Student: The target is a DUF3237 family protein from Pseudomonadota, with this sequence: MNDVGVFRWLVVSAMTCTLWVSSALARAEGWDMEPRDPPGYELVMQLVVTCTEPETMGGSSDKSKDGIRDEIWPIVGGKFVGKGIRGTVVPGGGDFPVVRPDGVVVVDALYRLKTDDGVTIIIHNKGLAYESQPEVEKYRLVPEFIAPQGKYDWLNKHVFVSTLVWPVPESMKVTHKLNENDRLIEVYKVL

The starting minibinder is: MLSPNEIILASFDEYDEFLEANGLPDPVRSADPEDPDDFGVFSSPEEFAAFIAAFQAYLEEIDA

Predicted starting complex, target first:
Amino acid sequence: MNDVGVFRWLVVSAMTCTLWVSSALARAEGWDMEPRDPPGYELVMQLVVTCTEPETMGGSSDKSKDGIRDEIWPIVGGKFVGKGIRGTVVPGGGDFPVVRPDGVVVVDALYRLKTDDGVTIIIHNKGLAYESQPEVEKYRLVPEFIAPQGKYDWLNKHVFVSTLVWPVPESMKVTHKLNENDRLIEVYKVL
Amino acid sequence: MLSPNEIILASFDEYDEFLEANGLPDPVRSADPEDPDDFGVFSSPEEFAAFIAAFQAYLEEIDA
């Protein structure tokens, strides 16, 4: 169906106002791009990751010319629930962020998960945190999992993205004692 | 309103106690994550929702 010239012009008067107001660049479609396999997503796991108060390096480093490494967030516990998987976050990991000169934060967290049936899984969650509008931070991360072969190796076979919500929503504090340094990580399988 | 996973996540230790008290295997772990229609030991989303409601009732009881 490539009589797009006439069809696009006939439909454009109503949709042009929509595309013009959209924060998505209207010119993206002006390049005659037609998505053939746009990705979807499915929420598959939620984690509450428990951090301590941050450790600070107390100053700049000559090895930090790419950005500021000041706060380090030790990971000391947590819990996770997903479809077909549940368990705890093993203490000993951490997030080692870099604040770039443009203000974007590079997230770099490495830690371990332990399933309730005793399987250890490595998670390395990297990506960007940035202010999408005044006082609104947005996290867009790409967690990579290393799971042993078996019931959890589906974690090795997909591309995932995640968000980070901080503070954890008040509604989730009913019977669970959360500290102010807990983070809600939501993991989505890219479809 | 919290989803089933969020309810369990928010009350993680109490969920373990609930499972043990009822002699249940964890139905969350029994589901195949690659099958969108698999509810593990439950035959329907309604049965799963009833299980979650029972857990929520348990939480209210121990908070009373």

Tutor: Every structure and every verdict on binding here comes from computation, not from experimental measurement.

Student: What happens with phenylalanine in place of the binder's Asp13?

Tutor: Computed binding drops sharply. Asp13, in the second helix, forms a salt bridge with the target's Lys79, and the edited binder has no reliable pose. An uncharged ring cannot pair with lysine, which may explain the loss.

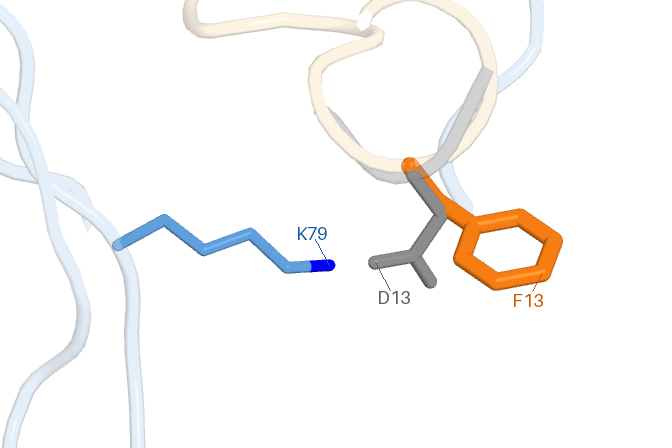
Phenylalanine (orange) in place of Asp13 (gray) near the target's Lys79 (blue), overlaid on the parent's pose. These views use one predicted model apiece and draw its polar contacts as dashes; the description keeps to bonds found in a majority of the models.

Student: And asparagine in place of Ser11?

Tutor: Predicted binding is much stronger, and this becomes the parent sequence. Ser11, in the loop between the first two helices, hydrogen-bonds to the target's Thr175, whereas asparagine only grazes it. Elsewhere, the binder's Asn5 gains hydrogen bonds to the target's Gln46 and Val81 backbone, and its Glu14 pairs with Lys177, although its Glu34 loses a salt bridge to Lys189. The benefit may be indirect, with asparagine seating the neighboring helices better.

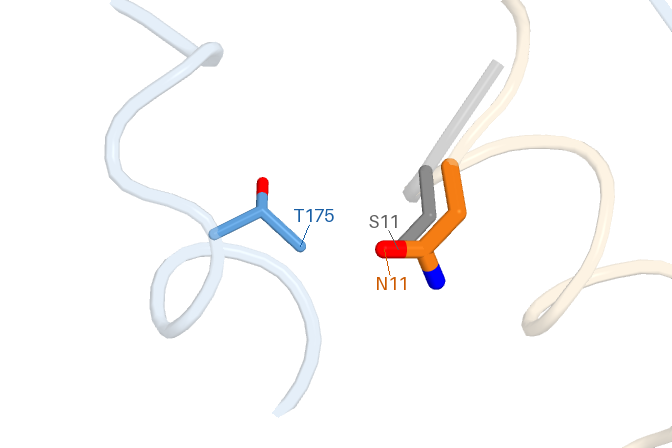
Asparagine in place of Ser11, with the target's Thr175.

Student: What about tyrosine in place of Ile8?

Tutor: It badly underperforms in silico. Ile8, in the first helix, rests against the target's Val81, while tyrosine leaves the binder's placement uncertain. A long ring with a polar tip probably fits poorly where compact hydrophobic side chains meet.

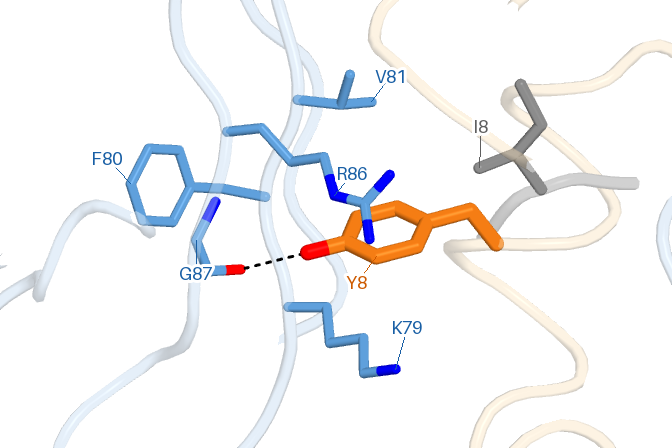
Tyrosine in place of Ile8, with the target's Lys79, Phe80, Val81, Arg86 and Gly87.

Student: How does histidine in place of Asn5 fare?

Tutor: Predicted binding is far weaker. From the first helix, Asn5 lies against the target's Val81 and hydrogen-bonds to its backbone and to Gln46. Histidine yields no dependable pose. It can form hydrogen bonds too, but its ring presumably cannot match the small amide's geometry.

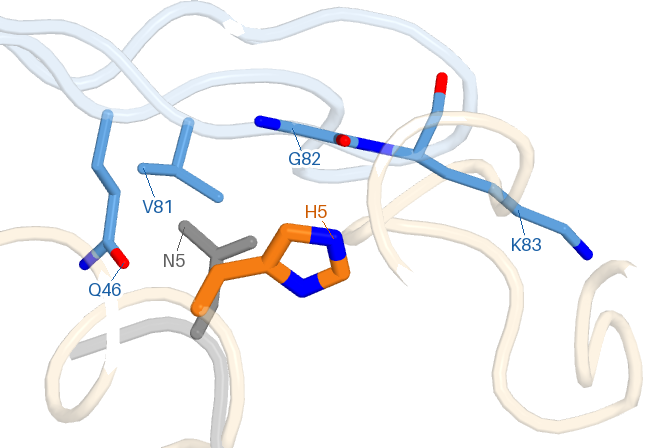
Histidine in place of Asn5, overlaid on the parent's pose near the target's Gln46 and Val81.

Student: Suppose we combine glutamine in place of Glu14 with tyrosine in place of Pro36?

Tutor: Computed binding goes down steeply. In the parent sequence, Glu14 in the second helix pairs with the target's Lys177, and Pro36, in a loop, brushes its Lys83. The new design has no trustworthy pose. Losing the charge or the proline's rigidity could matter, but the effects cannot be separated.

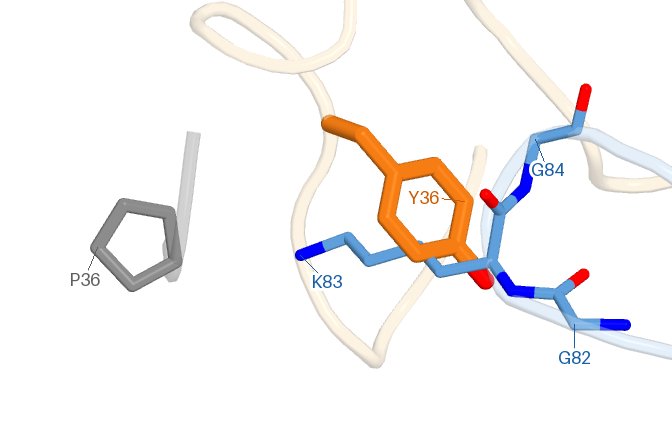
Tyrosine in place of Pro36, overlaid on the parent's pose near the target's Gly82, Lys83 and Gly84.

Student: What does isoleucine in place of Leu9 do?

Tutor: The design underperforms in silico by a wide margin. Leu9 reaches from the first helix to the target's Gln46, Val48, Lys79, Phe80, Val81 and Met172. Isoleucine keeps only Gln46, Val48 and Val81, and the binder's Glu6 loses its hydrogen bond to Gln46 while settling against Met172. Isoleucine branches closer to the backbone, so it likely fills this site less well despite being the same size.

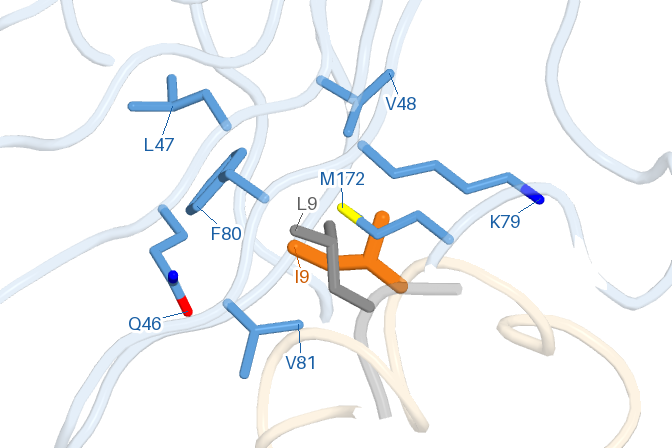
Isoleucine in place of Leu9, with the target's Gln46, Val48, Lys79, Phe80, Val81 and Met172.

Student: And leucine in place of Arg29?

Tutor: Computed binding is essentially unchanged, so the parent sequence stays. This loop arginine forms a salt bridge with the target's Asp116 but sits near the similarly charged Lys151. Leucine instead lies against Ile85, Arg86 and Asp117, with a backbone hydrogen bond to Lys151. The binder's Val28 also loses packing, and its Glu14 loses a salt bridge. Gains and losses seem to cancel.

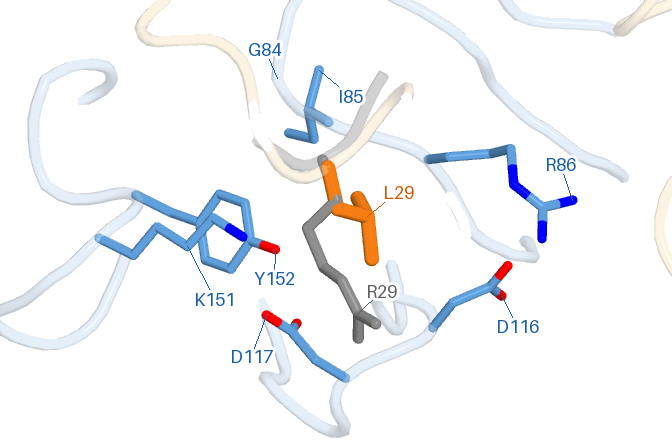
Leucine in place of Arg29, with the target's Ile85, Arg86, Asp116, Asp117 and Lys151.

Student: What comes of alanine in place of Asn5?

Tutor: Predicted binding is weaker. Alanine hardly reaches the target's Gln46 and Val81, the asparagine's hydrogen bonds disappear, and the binder's Val28 loses contact with Val81. Together with the histidine result, this suggests the site needs both the right size and well-placed polar groups.

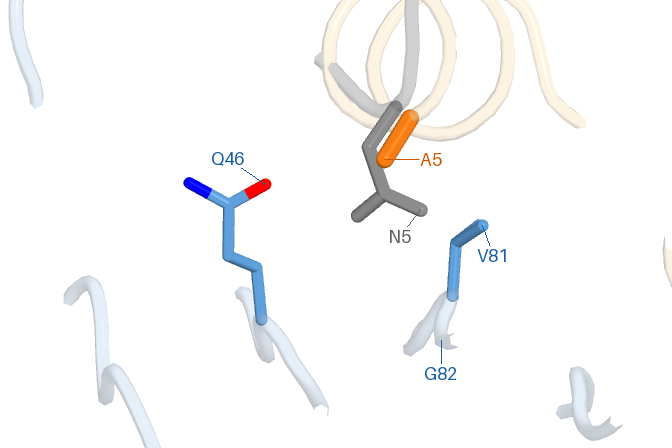
Alanine in place of Asn5, with the target's Gln46, Val81 and Gly82.

Student: How about isoleucine in place of Glu34?

Tutor: Computed binding falls a long way. From its loop, Glu34 leans on the target's Trp154 and hydrogen-bonds to His158. Isoleucine merely skims these and Lys189. Its side chain cannot accept a hydrogen bond and probably lacks the reach for this partly polar patch.

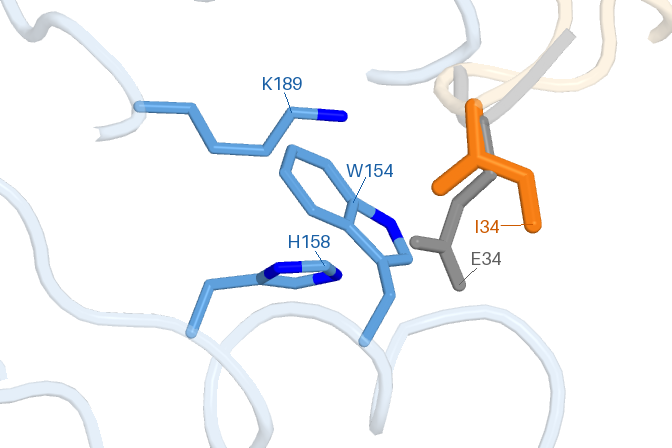
Isoleucine in place of Glu34, with the target's Trp154, His158 and Lys189.

Student: What about threonine in place of Ser3, together with glutamate in place of Asp35?

Tutor: This design outperforms the parent sequence in silico, and both edits carry forward. Both are conservative loop edits. Thr3 grazes the target's Gln46 as serine does, and Glu35 keeps the backbone hydrogen bond to Lys83, while the binder's Asp38 loses its own. These contacts do not explain the gain, and neither edit can be credited alone.

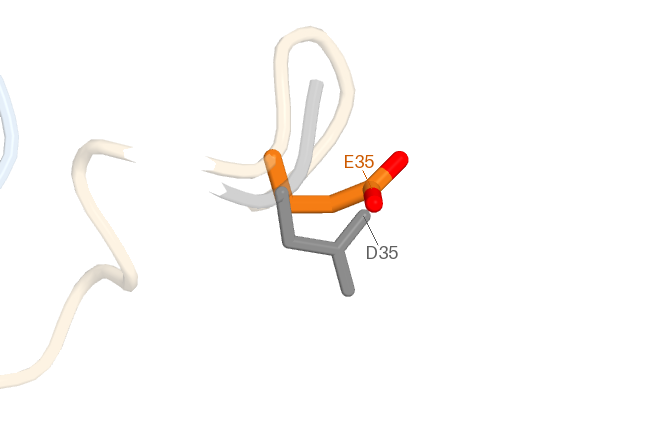
Glutamate in place of Asp35, with no target residue close enough to be drawn.

Student: And proline in place of Leu2?

Tutor: Predicted binding weakens greatly. Leu2, just before the first helix, touches the target's Ser171, and with proline no convincing pose emerges. Proline has less reach and restricts the backbone, either of which could unsettle this end of the binder.

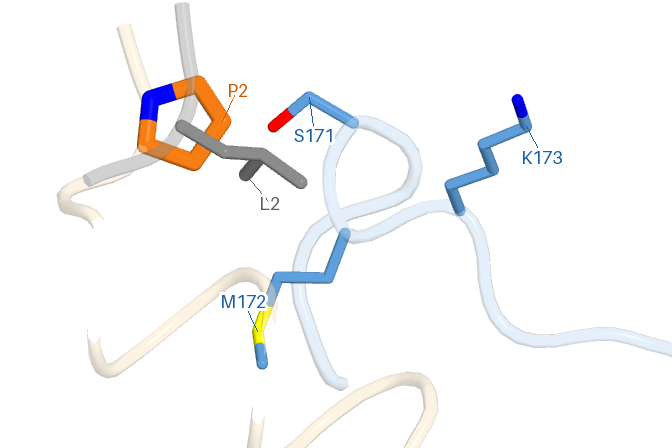
Proline in place of Leu2, overlaid on the parent's pose near the target's Ser171, Met172 and Lys173.

Student: What is the effect of lysine in place of Asn11?

Tutor: Computed binding goes down. Neither residue holds a steady target contact in this comparison, and the binder's Pro33 and Asp38 actually gain contacts with the target's Lys83, so the cause is unclear. Since asparagine also beats serine, it may simply suit this loop's shape.

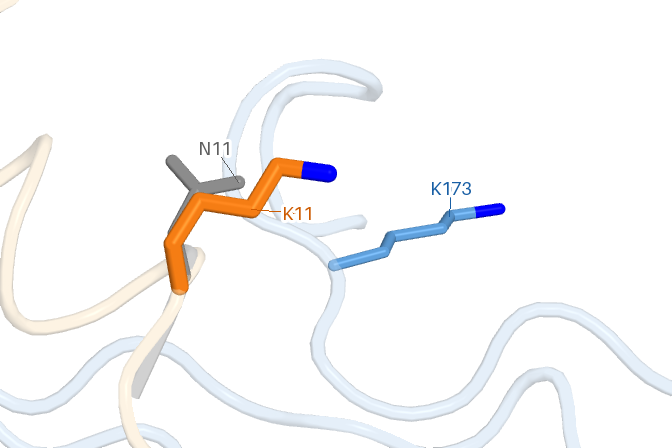
Lysine in place of Asn11, with the target's Lys173.

Student: Suppose we pair tyrosine in place of Asn5 with tryptophan in place of Glu35?

Tutor: The pair underperforms severely in silico. The parent's Asn5 hydrogen-bonds to the target's Gln46 and Val81, and its Glu35 backbone to Lys83, but the new design has no reliable pose. The earlier edits at position 5 make tyrosine a plausible cause, though tryptophan may contribute.

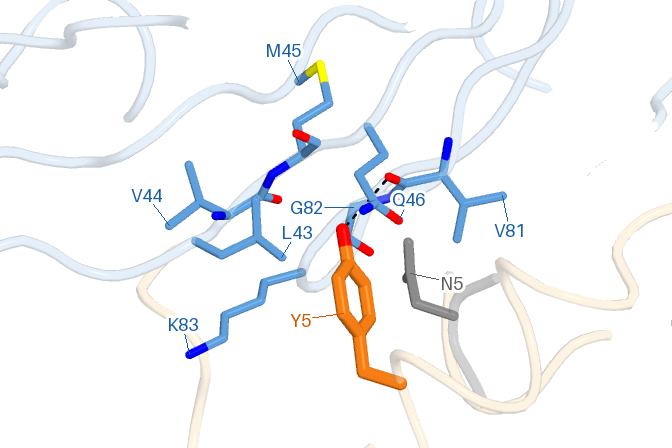
Tyrosine in place of Asn5, with target residues including Gln46, Val81, Gly82 and Lys83.

Student: How does methionine in place of Arg29 do?

Tutor: Predicted binding is stronger, making this the parent sequence. Arginine here pairs with the target's Asp116 but lies near its positively charged Arg86. Methionine gives up that bridge, avoids the repulsion and packs against Ile85, Arg86 and Asp117, keeping the backbone hydrogen bond to Lys151. The binder's Phe12 gains a backbone hydrogen bond to Arg86, while its Asp26 loses a salt bridge there.

Leucine touches the same residues without any benefit, so removing the charge seems insufficient. Methionine's flexible, unbranched chain may fit better.

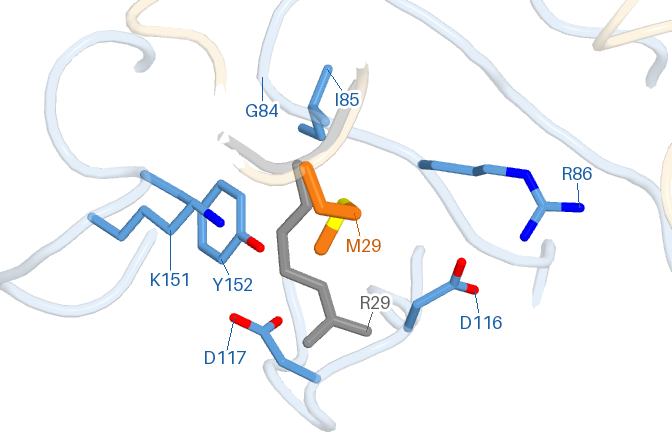
Methionine in place of Arg29, with the target's Ile85, Arg86, Asp116, Asp117 and Lys151.

Student: What about aspartate in place of Pro33?

Tutor: There is a large drop in computed binding. Pro33 sits in a loop against the target's Trp154, whereas aspartate makes no lasting contact. The binder's Val28 and Ala31 also lose packing on Val81 and Lys83, and new polar contacts elsewhere do not compensate. Proline probably both shapes the loop and offers the tryptophan a nonpolar surface.

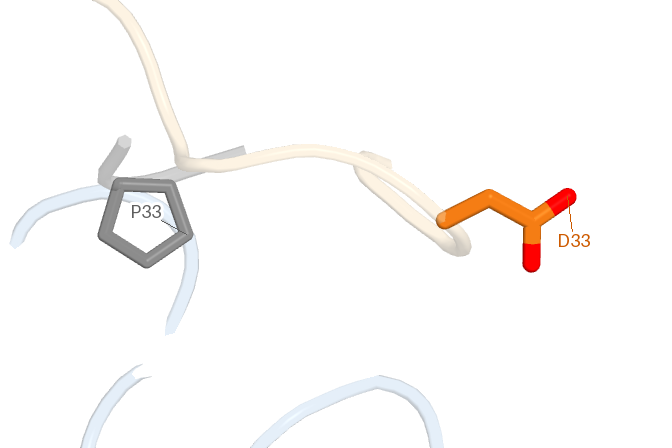
Aspartate in place of Pro33, with the parent overlaid on the new pose and no target residue near enough to draw.

Student: And glutamate in place of Asp16?

Tutor: Predicted binding is much weaker. Both side chains extend from the second helix to form a salt bridge with the target's Arg86, close to the negatively charged Asp116. The binder's Phe12 loses its backbone hydrogen bond to Arg86, although other contacts appear. The extra length may shift that arginine, but the contacts hardly account for so large a loss.

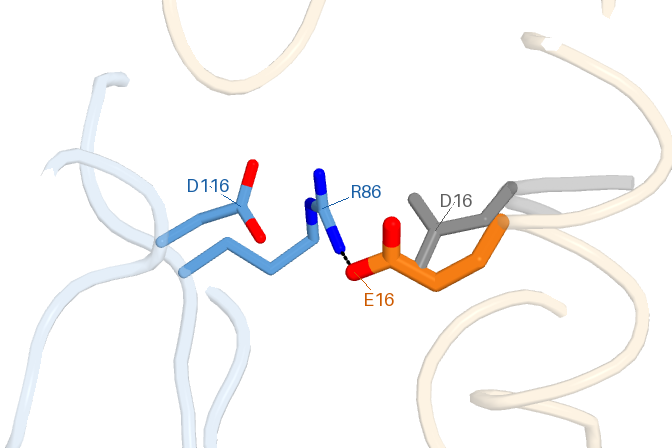
Glutamate in place of Asp16, with the target's Arg86 and Asp116.

Student: What happens with leucine in place of Glu14?

Tutor: It underperforms in silico. Glu14 only brushes the target's Thr175 in this parent sequence, and leucine holds no steady contact. The binder's Phe12 again loses its hydrogen bond to Arg86, while its Asp13 and Asp26 gain salt bridges. The cause is uncertain, though glutamate may suit the nearby positive charge of the target's Lys177.

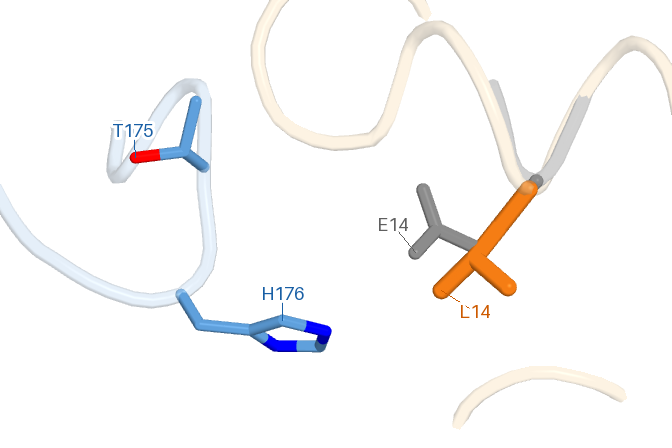
Leucine in place of Glu14, with the target's Thr175 and His176.

Student: Which design is best overall?

Tutor: The one carrying Thr3, Asn11, Met29 and Glu35. Its predicted binding is far stronger than the starting binder's, and its interface is modelled with confidence: MLTPNEIILANFDEYDEFLEANGLPDPVMSADPEEPDDFGVFSSPEEFAAFIAAFQAYLEEIDA

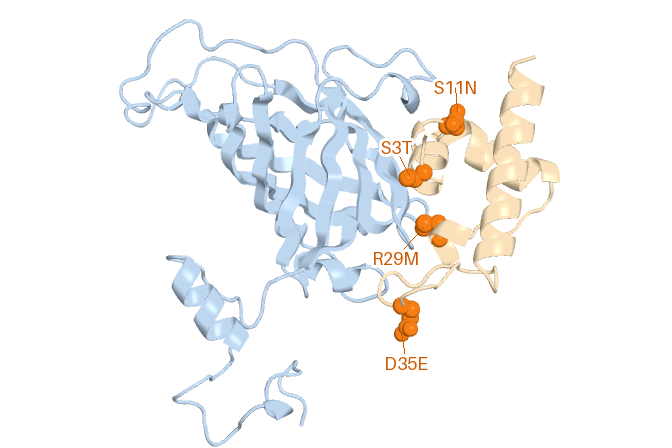
The final complex, with the target pale blue, the binder pale orange and side chains that differ from the start as orange spheres.

Student: So what does this target want from a binder?

Tutor: The predictions favor hydrophobic packing around the target's Val81, supplied by the binder's Ile8, Leu9, Phe12 and Val28, with a small amide at position 5 hydrogen-bonding to the target's Gln46 and Val81 backbone. They favor a short acid at 16 for the target's Arg86, flexible methionine at 29 beside its Ile85, and proline at 33 and glutamate at 34 for its Trp154 and His158. In the binder, Leu2, Asn11, Asp13 and Glu14 are also worth keeping.

They argue against rings at positions 5 and 8, proline at 2, lysine at 11, and hydrophobic replacements for the acids at 13, 14 and 34. Even close substitutes, such as isoleucine at 9 or glutamate at 16, can cost a great deal of predicted binding.